# Mutational study of a minibinder against a bacterial NIPSNAP domain-containing protein

The target was a bacterial NIPSNAP domain-containing protein, possibly a single domain of it. Its site was a largely helical surface with an adjoining loop.

Target sequence: MDLSAIVQDIHRLNHQLELFERKYGVMSYTFYESYISGEEPGNDAWVLDFEKWAGLYEVWRDRQQAYEDAVQHIREEQPSLSKVIQAVAA

Starting minibinder (93 residues): MKDFKEILDEISEEYGEEVRDFAEKLYEEFLKALDKYYGKNNLDELFDYLDKLNREAFEEIKEKLKLSRKSLVKIWRGFRKLYVNFIKKFLER

This is the structural model for those sequences.
Amino acid sequence: MDLSAIVQDIHRLNHQLELFERKYGVMSYTFYESYISGEEPGNDAWVLDFEKWAGLYEVWRDRQQAYEDAVQHIREEQPSLSKVIQAVAA
Amino acid sequence: MKDFKEILDEISEEYGEEVRDFAEKLYEEFLKALDKYYGKNNLDELFDYLDKLNREAFEEIKEKLKLSRKSLVKIWRGFRKLYVNFIKKFLER
Repeated sequence: MDLSAIVQDIHRLNHQLELFERKYGVMSYTFYESYISGEEPGNDAWVLDFEKWAGLYEVWRDRQQAYEDAVQHIREEQPSLSKVIQAVAA
Repeated sequence: MKDFKEILDEISEEYGEEVRDFAEKLYEEFLKALDKYYGKNNLDELFDYLDKLNREAFEEIKEKLKLSRKSLVKIWRGFRKLYVNFIKKFLER
């Protein structure tokens, strides 16, 4: 598992989420809680946007968990942030 | 994990065979997209292609079947499950 690749995936997903956040004026977390609990899109064009936004947020959460798991594994073997940062910067 | 056949069966039970056939066709196009992007590191191109497929399918089913917005949301909720799984596999490969 490559920590640098997970970070890149998270940044790519953040970019997509940010586009929706700017378009609709709410943060993805707020959108997701309301939408998944049953709020209906206000027009037909929003159906595709909201479904994509929700899906991207779900993938983002999965990548966040993968990041946390990878960091936990590194800490168990090498509990030094400096070594992790130096490996990525090299 | 729920597989694609289970999703199609749910769609058929709720929306009928015409919608199921449409979903199956769209799923086949998603599979082609995954195969087309195998070994590539361009998530944006995959997103753009899937957006095109989804928009075309959405307009076609809305025109042909005159479904309510609520029904369209339920159908695309099923498609969201499909493409989230594809994206996860694409990222993990």

The site mixed hydrophobic target residues (Val47, Leu48, Leu56, Val59) with acidic (Asp44, Glu51, Glu58, Asp62) and basic ones (Arg12, Lys52, Arg63). The binder faced it with helices 3 and 4.

Structures and outcomes alike were computed predictions, with nothing measured in a laboratory. Each mutant was compared with its parent, the best design up to that point. All mutations were in the binder.

## 1. Phe47Tyr/Glu92Val

Phe47Tyr/Glu92Val scored below the parent. In helix 3, the tyrosine kept the contacts with target Gln16 and Leu56 and added Leu13. In helix 4, the valine could not maintain glutamate's salt bridge to target Arg63, a plausible source of the loss.

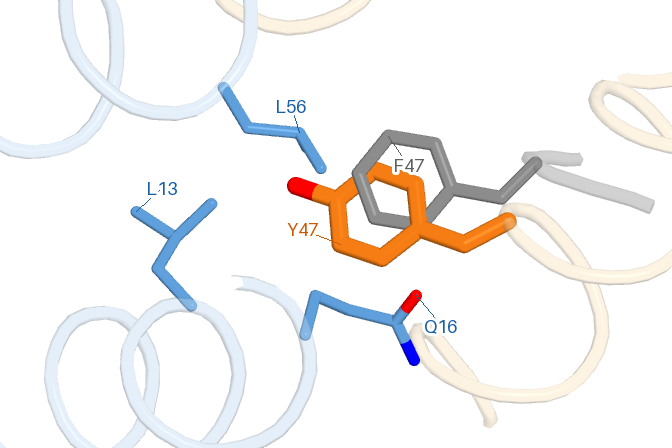
Phe47Tyr beside target Leu13, Gln16 and Leu56, with the old side chain gray, the new one orange and target residues blue. Each close-up shows one of several predicted models, with close polar atoms joined by dashes; only those that persist from model to model count as bonds in the text.

## 2. Val73Ala/Lys88Arg

Predicted binding was essentially unchanged by Val73Ala/Lys88Arg, and the parent was kept. Both positions lay in helix 4. The smaller alanine still reached target Pro41 and Val47, while the arginine turned a packing contact with target Asp62 into a salt bridge.

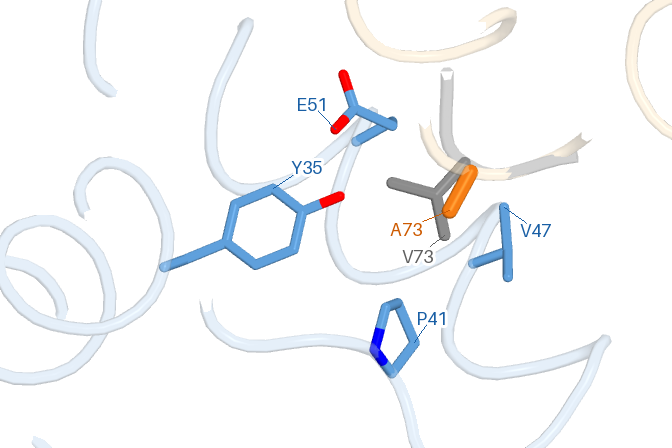
Val73Ala with target Tyr35, Pro41, Val47 and Glu51.

## 3. Arg80Leu/Glu92Asn

Arg80Leu/Glu92Asn ranked lower. In helix 4, leucine preserved the arginine's packing and added target Tyr35, but gave up the salt bridges to target Glu51 and Glu58. Asparagine held target Arg63 by a hydrogen bond instead of a salt bridge. The new contacts apparently did not replace the lost charge pairing.

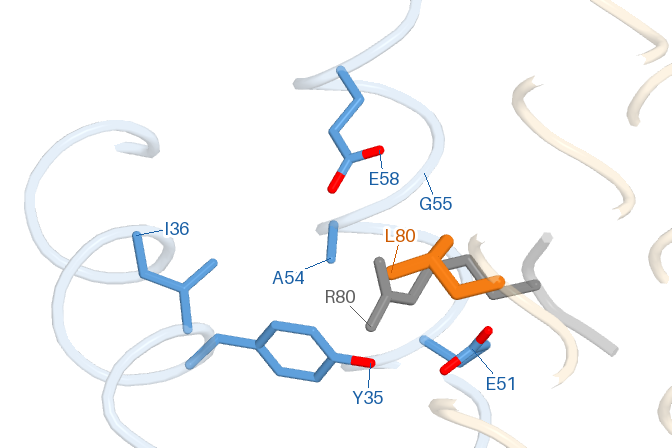
Arg80Leu among target Tyr35, Glu51, Ala54, Gly55 and Glu58.

## 4. Asp51Gln/Leu91Met

Asp51Gln/Leu91Met was predicted to bind worse. The helix 3 glutamine stayed against target Lys52 without aspartate's salt bridge. The helix 4 methionine retained target Asp9 and Arg63 and also reached Leu13 and Val59. The missing charge may have outweighed this broader packing.

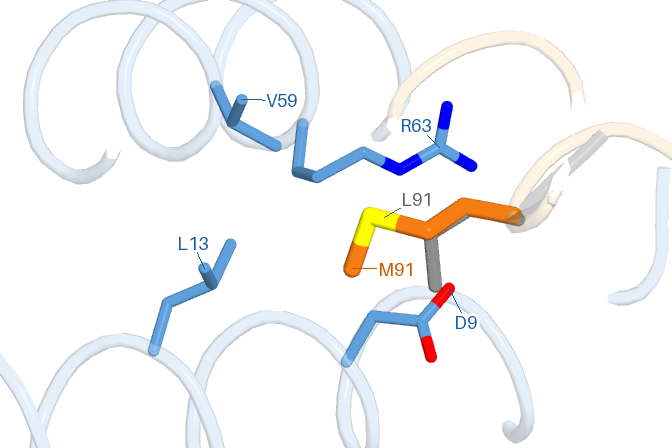
Leu91Met with target Asp9, Leu13, Val59 and Arg63.

## 5. Phe47Tyr/Arg77Gln/Arg80Lys

Phe47Tyr/Arg77Gln/Arg80Lys scored level with the parent and was not adopted. Lysine kept the salt bridge to target Glu58, though not to Glu51, and binder position 77 remained marginal to the interface. Tyrosine lay against target Gln16 and Leu56 as phenylalanine had; its tolerance here pointed to Glu92Val as the likelier liability in mutant 1.

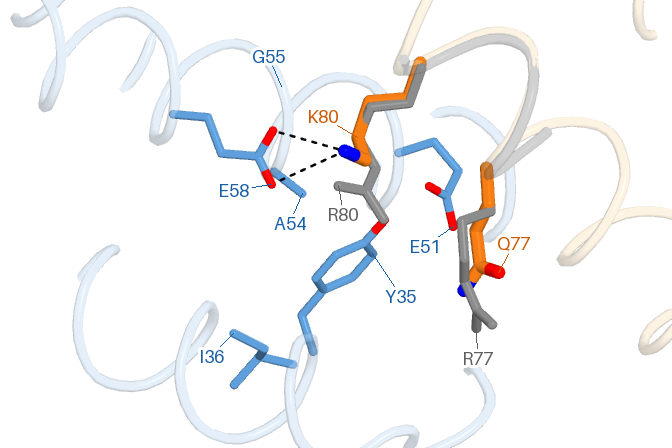
Arg80Lys and Arg77Gln near target Tyr35, Glu51 and Glu58.

## 6. Arg55Gly/Val84Arg

Arg55Gly/Val84Arg produced a predicted loss. The new helix 4 arginine kept valine's contacts with target Gly55 and Val59 and paired with Glu58, but binder Lys88 lost contact with target Asp62. Binder position 55 only grazed target Leu48 before and after. Glycine may have destabilized helix 3, or arginine may have been too bulky for valine's place.

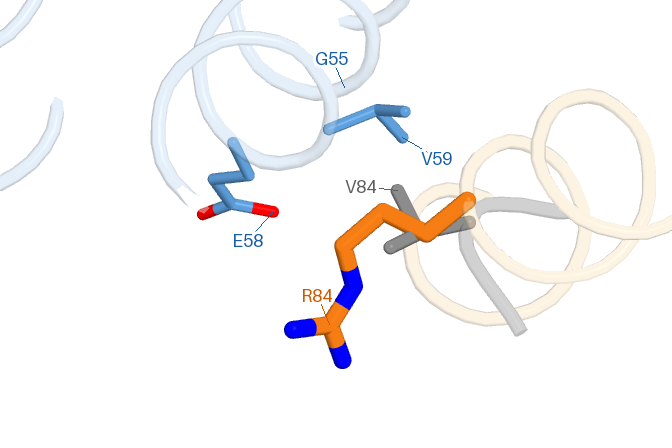
Val84Arg with target Gly55, Glu58 and Val59.

## 7. Lys62Asn/Arg69Lys

Lys62Asn/Arg69Lys reduced predicted binding. Asparagine removed the helix 3 salt bridge to target Asp44. In helix 4, lysine still paired with that aspartate, but lost arginine's packing against target Asn43 and Val47, and the hydrogen bond to the target backbone moved from Gly42 to Pro41. Either mutation could have been responsible.

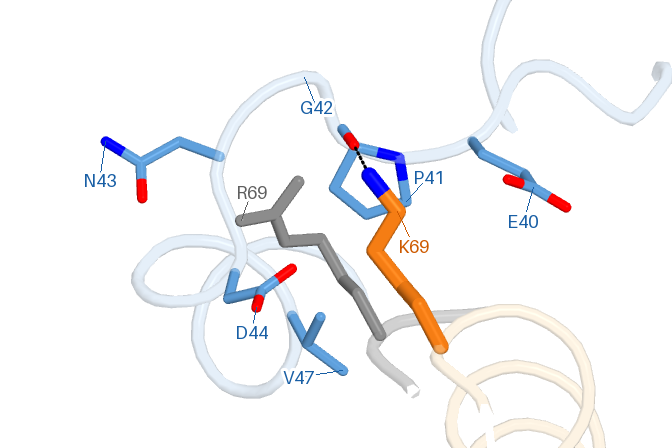
Arg69Lys beside target Pro41, Gly42, Asn43, Asp44 and Val47.

## 8. Val73Ile/Leu91Val

Val73Ile/Leu91Val ranked below the parent. Isoleucine added target Glu40 to the existing contacts, and the new valine still met target Asp9 and Arg63, while binder Val84 lost target Val59. These modest shifts offered no clear explanation.

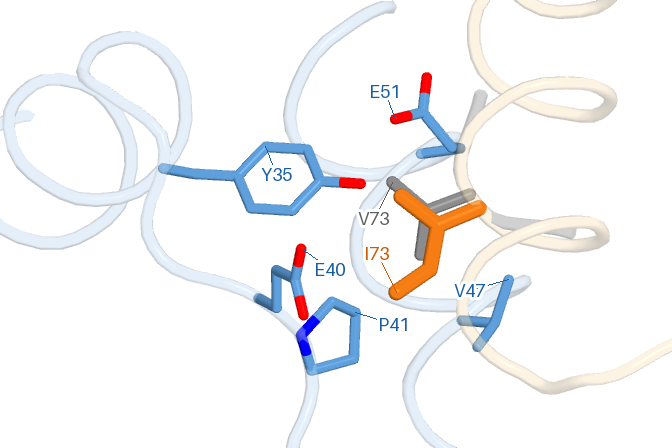
Val73Ile with target Glu40, Pro41 and Val47.

## 9. Arg55Met/Ile87Val

Arg55Met/Ile87Val gave a predicted gain and became the parent. Methionine settled against target Leu48, which arginine had only skimmed, and the smaller valine in helix 4 retained target Val59. Elsewhere, binder Asp44 gained a hydrogen bond to target Gln16, and binder Tyr83 and Lys88 reached target Lys52 and Val59, respectively. A nonpolar partner probably suited the target leucine, although neither mutation was tested alone.

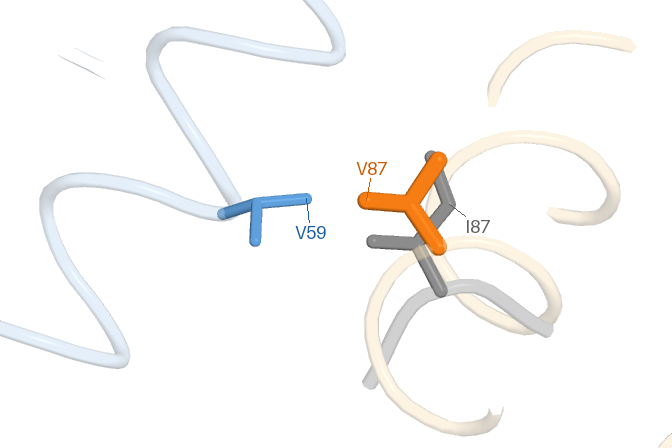
Ile87Val beside target Val59.

## 10. Phe58Tyr/Lys64Leu/Tyr83Asn

Phe58Tyr/Lys64Leu/Tyr83Asn scored below the new parent. In helix 3, the new tyrosine kept target Val47 and Leu48 but not Asp44, and binder position 64 stayed off the interface. In helix 4, asparagine lost the ring's contacts with target Lys52 and Leu56, the most likely cost.

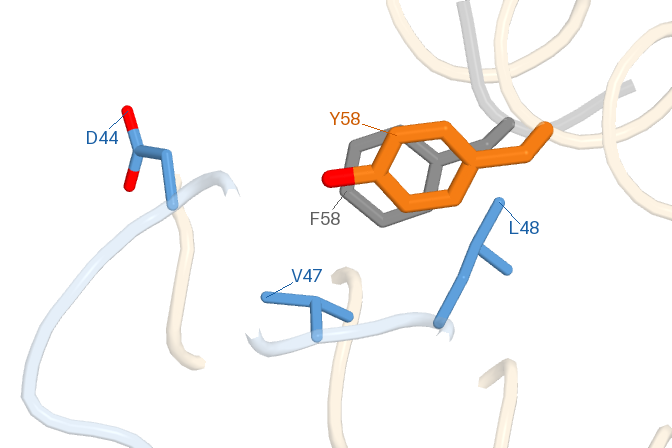
Phe58Tyr with target Asp44, Val47 and Leu48.

## 11. Lys62Val/Arg69Lys

Lys62Val/Arg69Lys caused a large predicted loss. As in mutant 7, binder position 62 lost its salt bridge to target Asp44, and the substituted lysine did not reach target Asn43 or Val47. Binder Phe58, Tyr83 and Lys88 also shed contacts. The repeated loss suggested that the original lysine and arginine, singly or together, anchored this end of the interface.

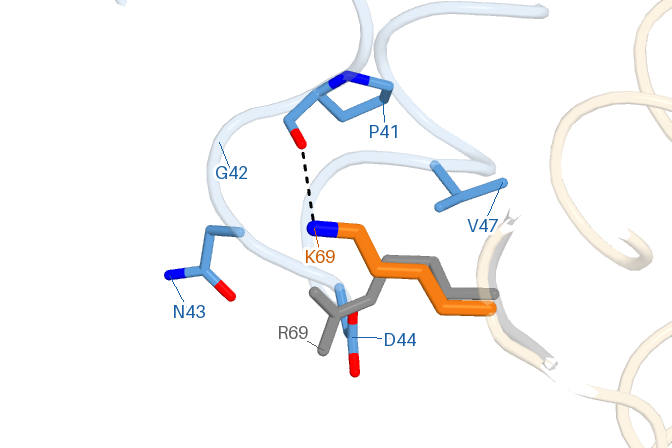
Arg69Lys near target Pro41, Gly42, Asn43, Asp44 and Val47.

## 12. Trp76Lys/Leu91Trp

Trp76Lys/Leu91Trp ranked far lower. In the parent's helix 4, the tryptophan had covered target Leu48 and Glu51, and the leucine had met target Asp9 and Leu13. The mutant could not be placed reliably on the target, so lost aromatic packing and crowding at binder position 91 remained conjectures.

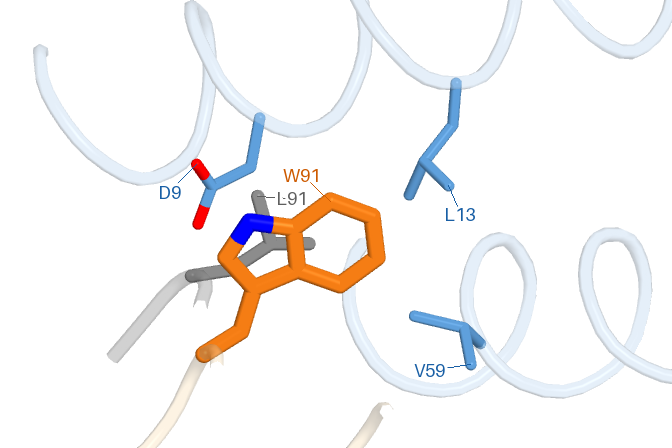
Leu91Trp with target Asp9, Leu13 and Val59.

## 13. Leu43Tyr/Phe58Tyr/Lys88Leu

Leu43Tyr/Phe58Tyr/Lys88Leu left predicted binding about the same, and the parent stood. The helix 3 tyrosines preserved the earlier packing and added hydrogen bonds to target Arg12 and Asp44, respectively. The new leucine stayed against target Val59 and Asp62 without lysine's salt bridge. These effects may have been small or may have cancelled.

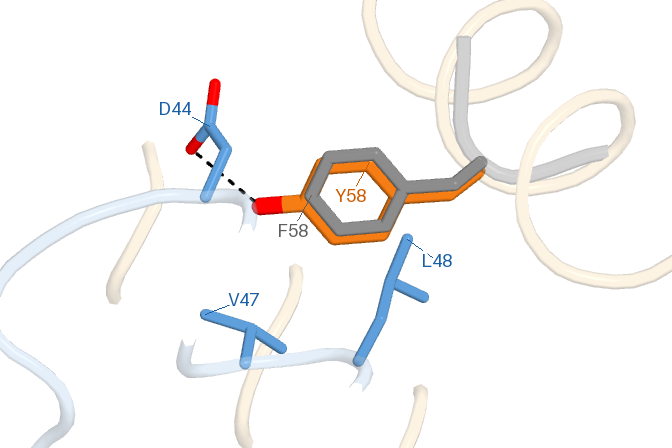
Phe58Tyr beside target Asp44, Val47 and Leu48.

## 14. Trp76Arg/Tyr83Asp

Trp76Arg/Tyr83Asp was predicted to bind far worse. Charged side chains replaced rings that had rested on target Leu48, Glu51, Lys52 and Leu56, and the modelled complex was too uncertain to yield contacts. Together with mutants 10 and 12, this suggested that the central patch needed broad nonpolar surfaces despite its charged residues.

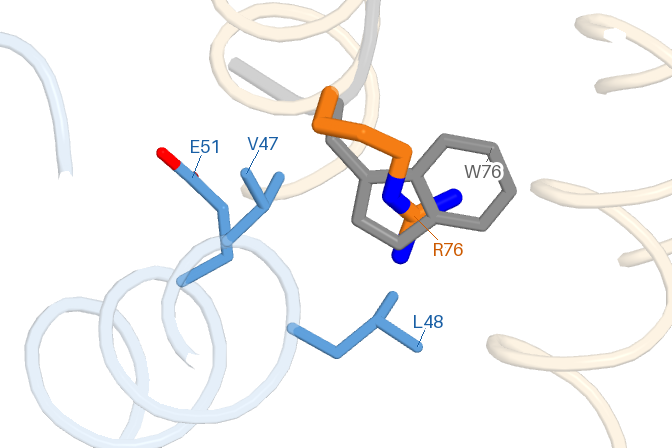
Trp76Arg with target Val47, Leu48 and Glu51.

## 15. Leu43Phe/Phe47Leu/Lys88Gln

Leu43Phe/Phe47Leu/Lys88Gln improved predicted binding and became the parent. The new phenylalanine extended beyond target Arg12 to Leu13, while the new leucine maintained target Gln16, Lys52 and Leu56. Binder Lys40 gained a backbone hydrogen bond to target Arg12. Glutamine kept target Val59 but lost the Asp62 salt bridge. A better hydrophobic fit along helix 3 was a plausible cause, though no mutation was isolated.

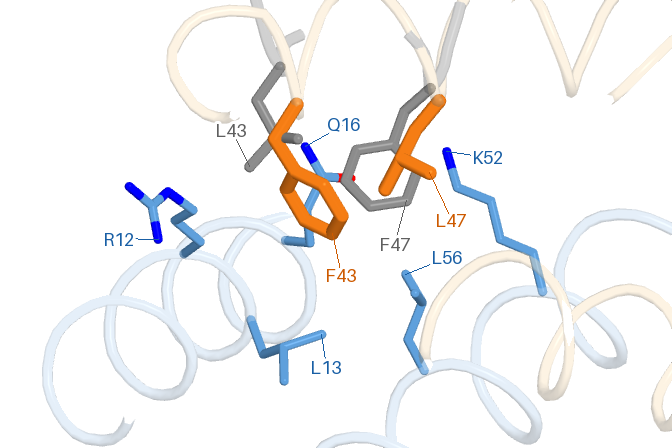
Phe47Leu and Leu43Phe among target Arg12, Leu13, Gln16, Lys52 and Leu56.

## 16. Ala57Ile/Phe58Tyr/Glu92Asp

Ala57Ile/Phe58Tyr/Glu92Asp ranked alongside the parent and was not retained. Binder position 57, in helix 3, made no lasting target contact with either side chain. Tyrosine again added a hydrogen bond to target Asp44 without evident benefit. Aspartate preserved the salt bridge to target Arg63, suggesting that charge mattered more than length there.

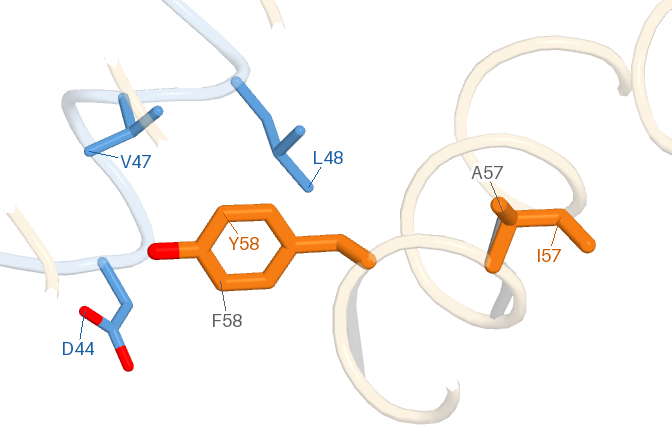
Phe58Tyr and Ala57Ile with target Asp44, Val47 and Leu48.

## Final design and target preferences

Mutant 15 was the best overall. It carried Leu43Phe/Phe47Leu/Arg55Met/Ile87Val/Lys88Gln and was predicted to bind far better than the starting design, with a confidently modelled interface.

Final sequence: MKDFKEILDEISEEYGEEVRDFAEKLYEEFLKALDKYYGKNNFDELLDYLDKLNMEAFEEIKEKLKLSRKSLVKIWRGFRKLYVNFVQKFLER

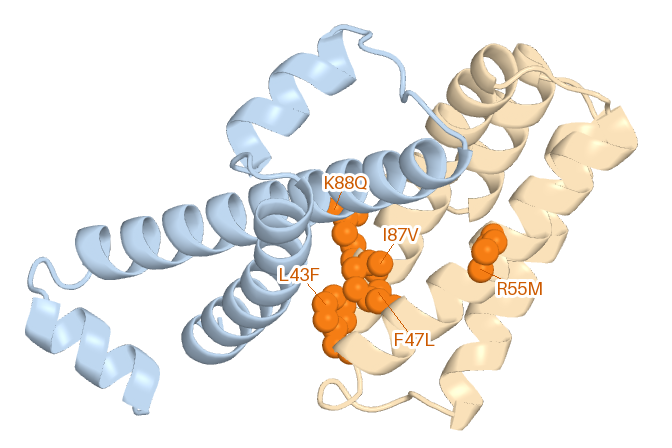
The whole final complex, with the target pale blue, the binder pale orange and side chains that differ from the start as orange spheres.

Because mutations always came in combination, preferences at single positions were inferred. The predictions favored an extended hydrophobic face. Binder Phe43 and Leu47 covered target Leu13 and Leu56; binder Met55, Phe58 and Trp76 surrounded target Leu48; binder Tyr83 lay over target Lys52 and Leu56; and the compact binder Val84 and Val87 met target Val59. Leucine appeared preferable at binder position 91, where every replacement accompanied a loss.

Around this face, the predictions favored complementary charges: binder Lys62 and Arg69 for target Asp44, a basic residue at binder position 80 for target Glu58, binder Asp51 for target Lys52, and an acidic residue at binder position 92 for target Arg63. Binder position 88 was permissive, and position 58 accepted phenylalanine or tyrosine.

The predictions disfavored mutants that neutralized those charge pairs, introduced bulky residues at binder positions 84 or 91, or exchanged binder Trp76 or Tyr83 for charged or small polar side chains.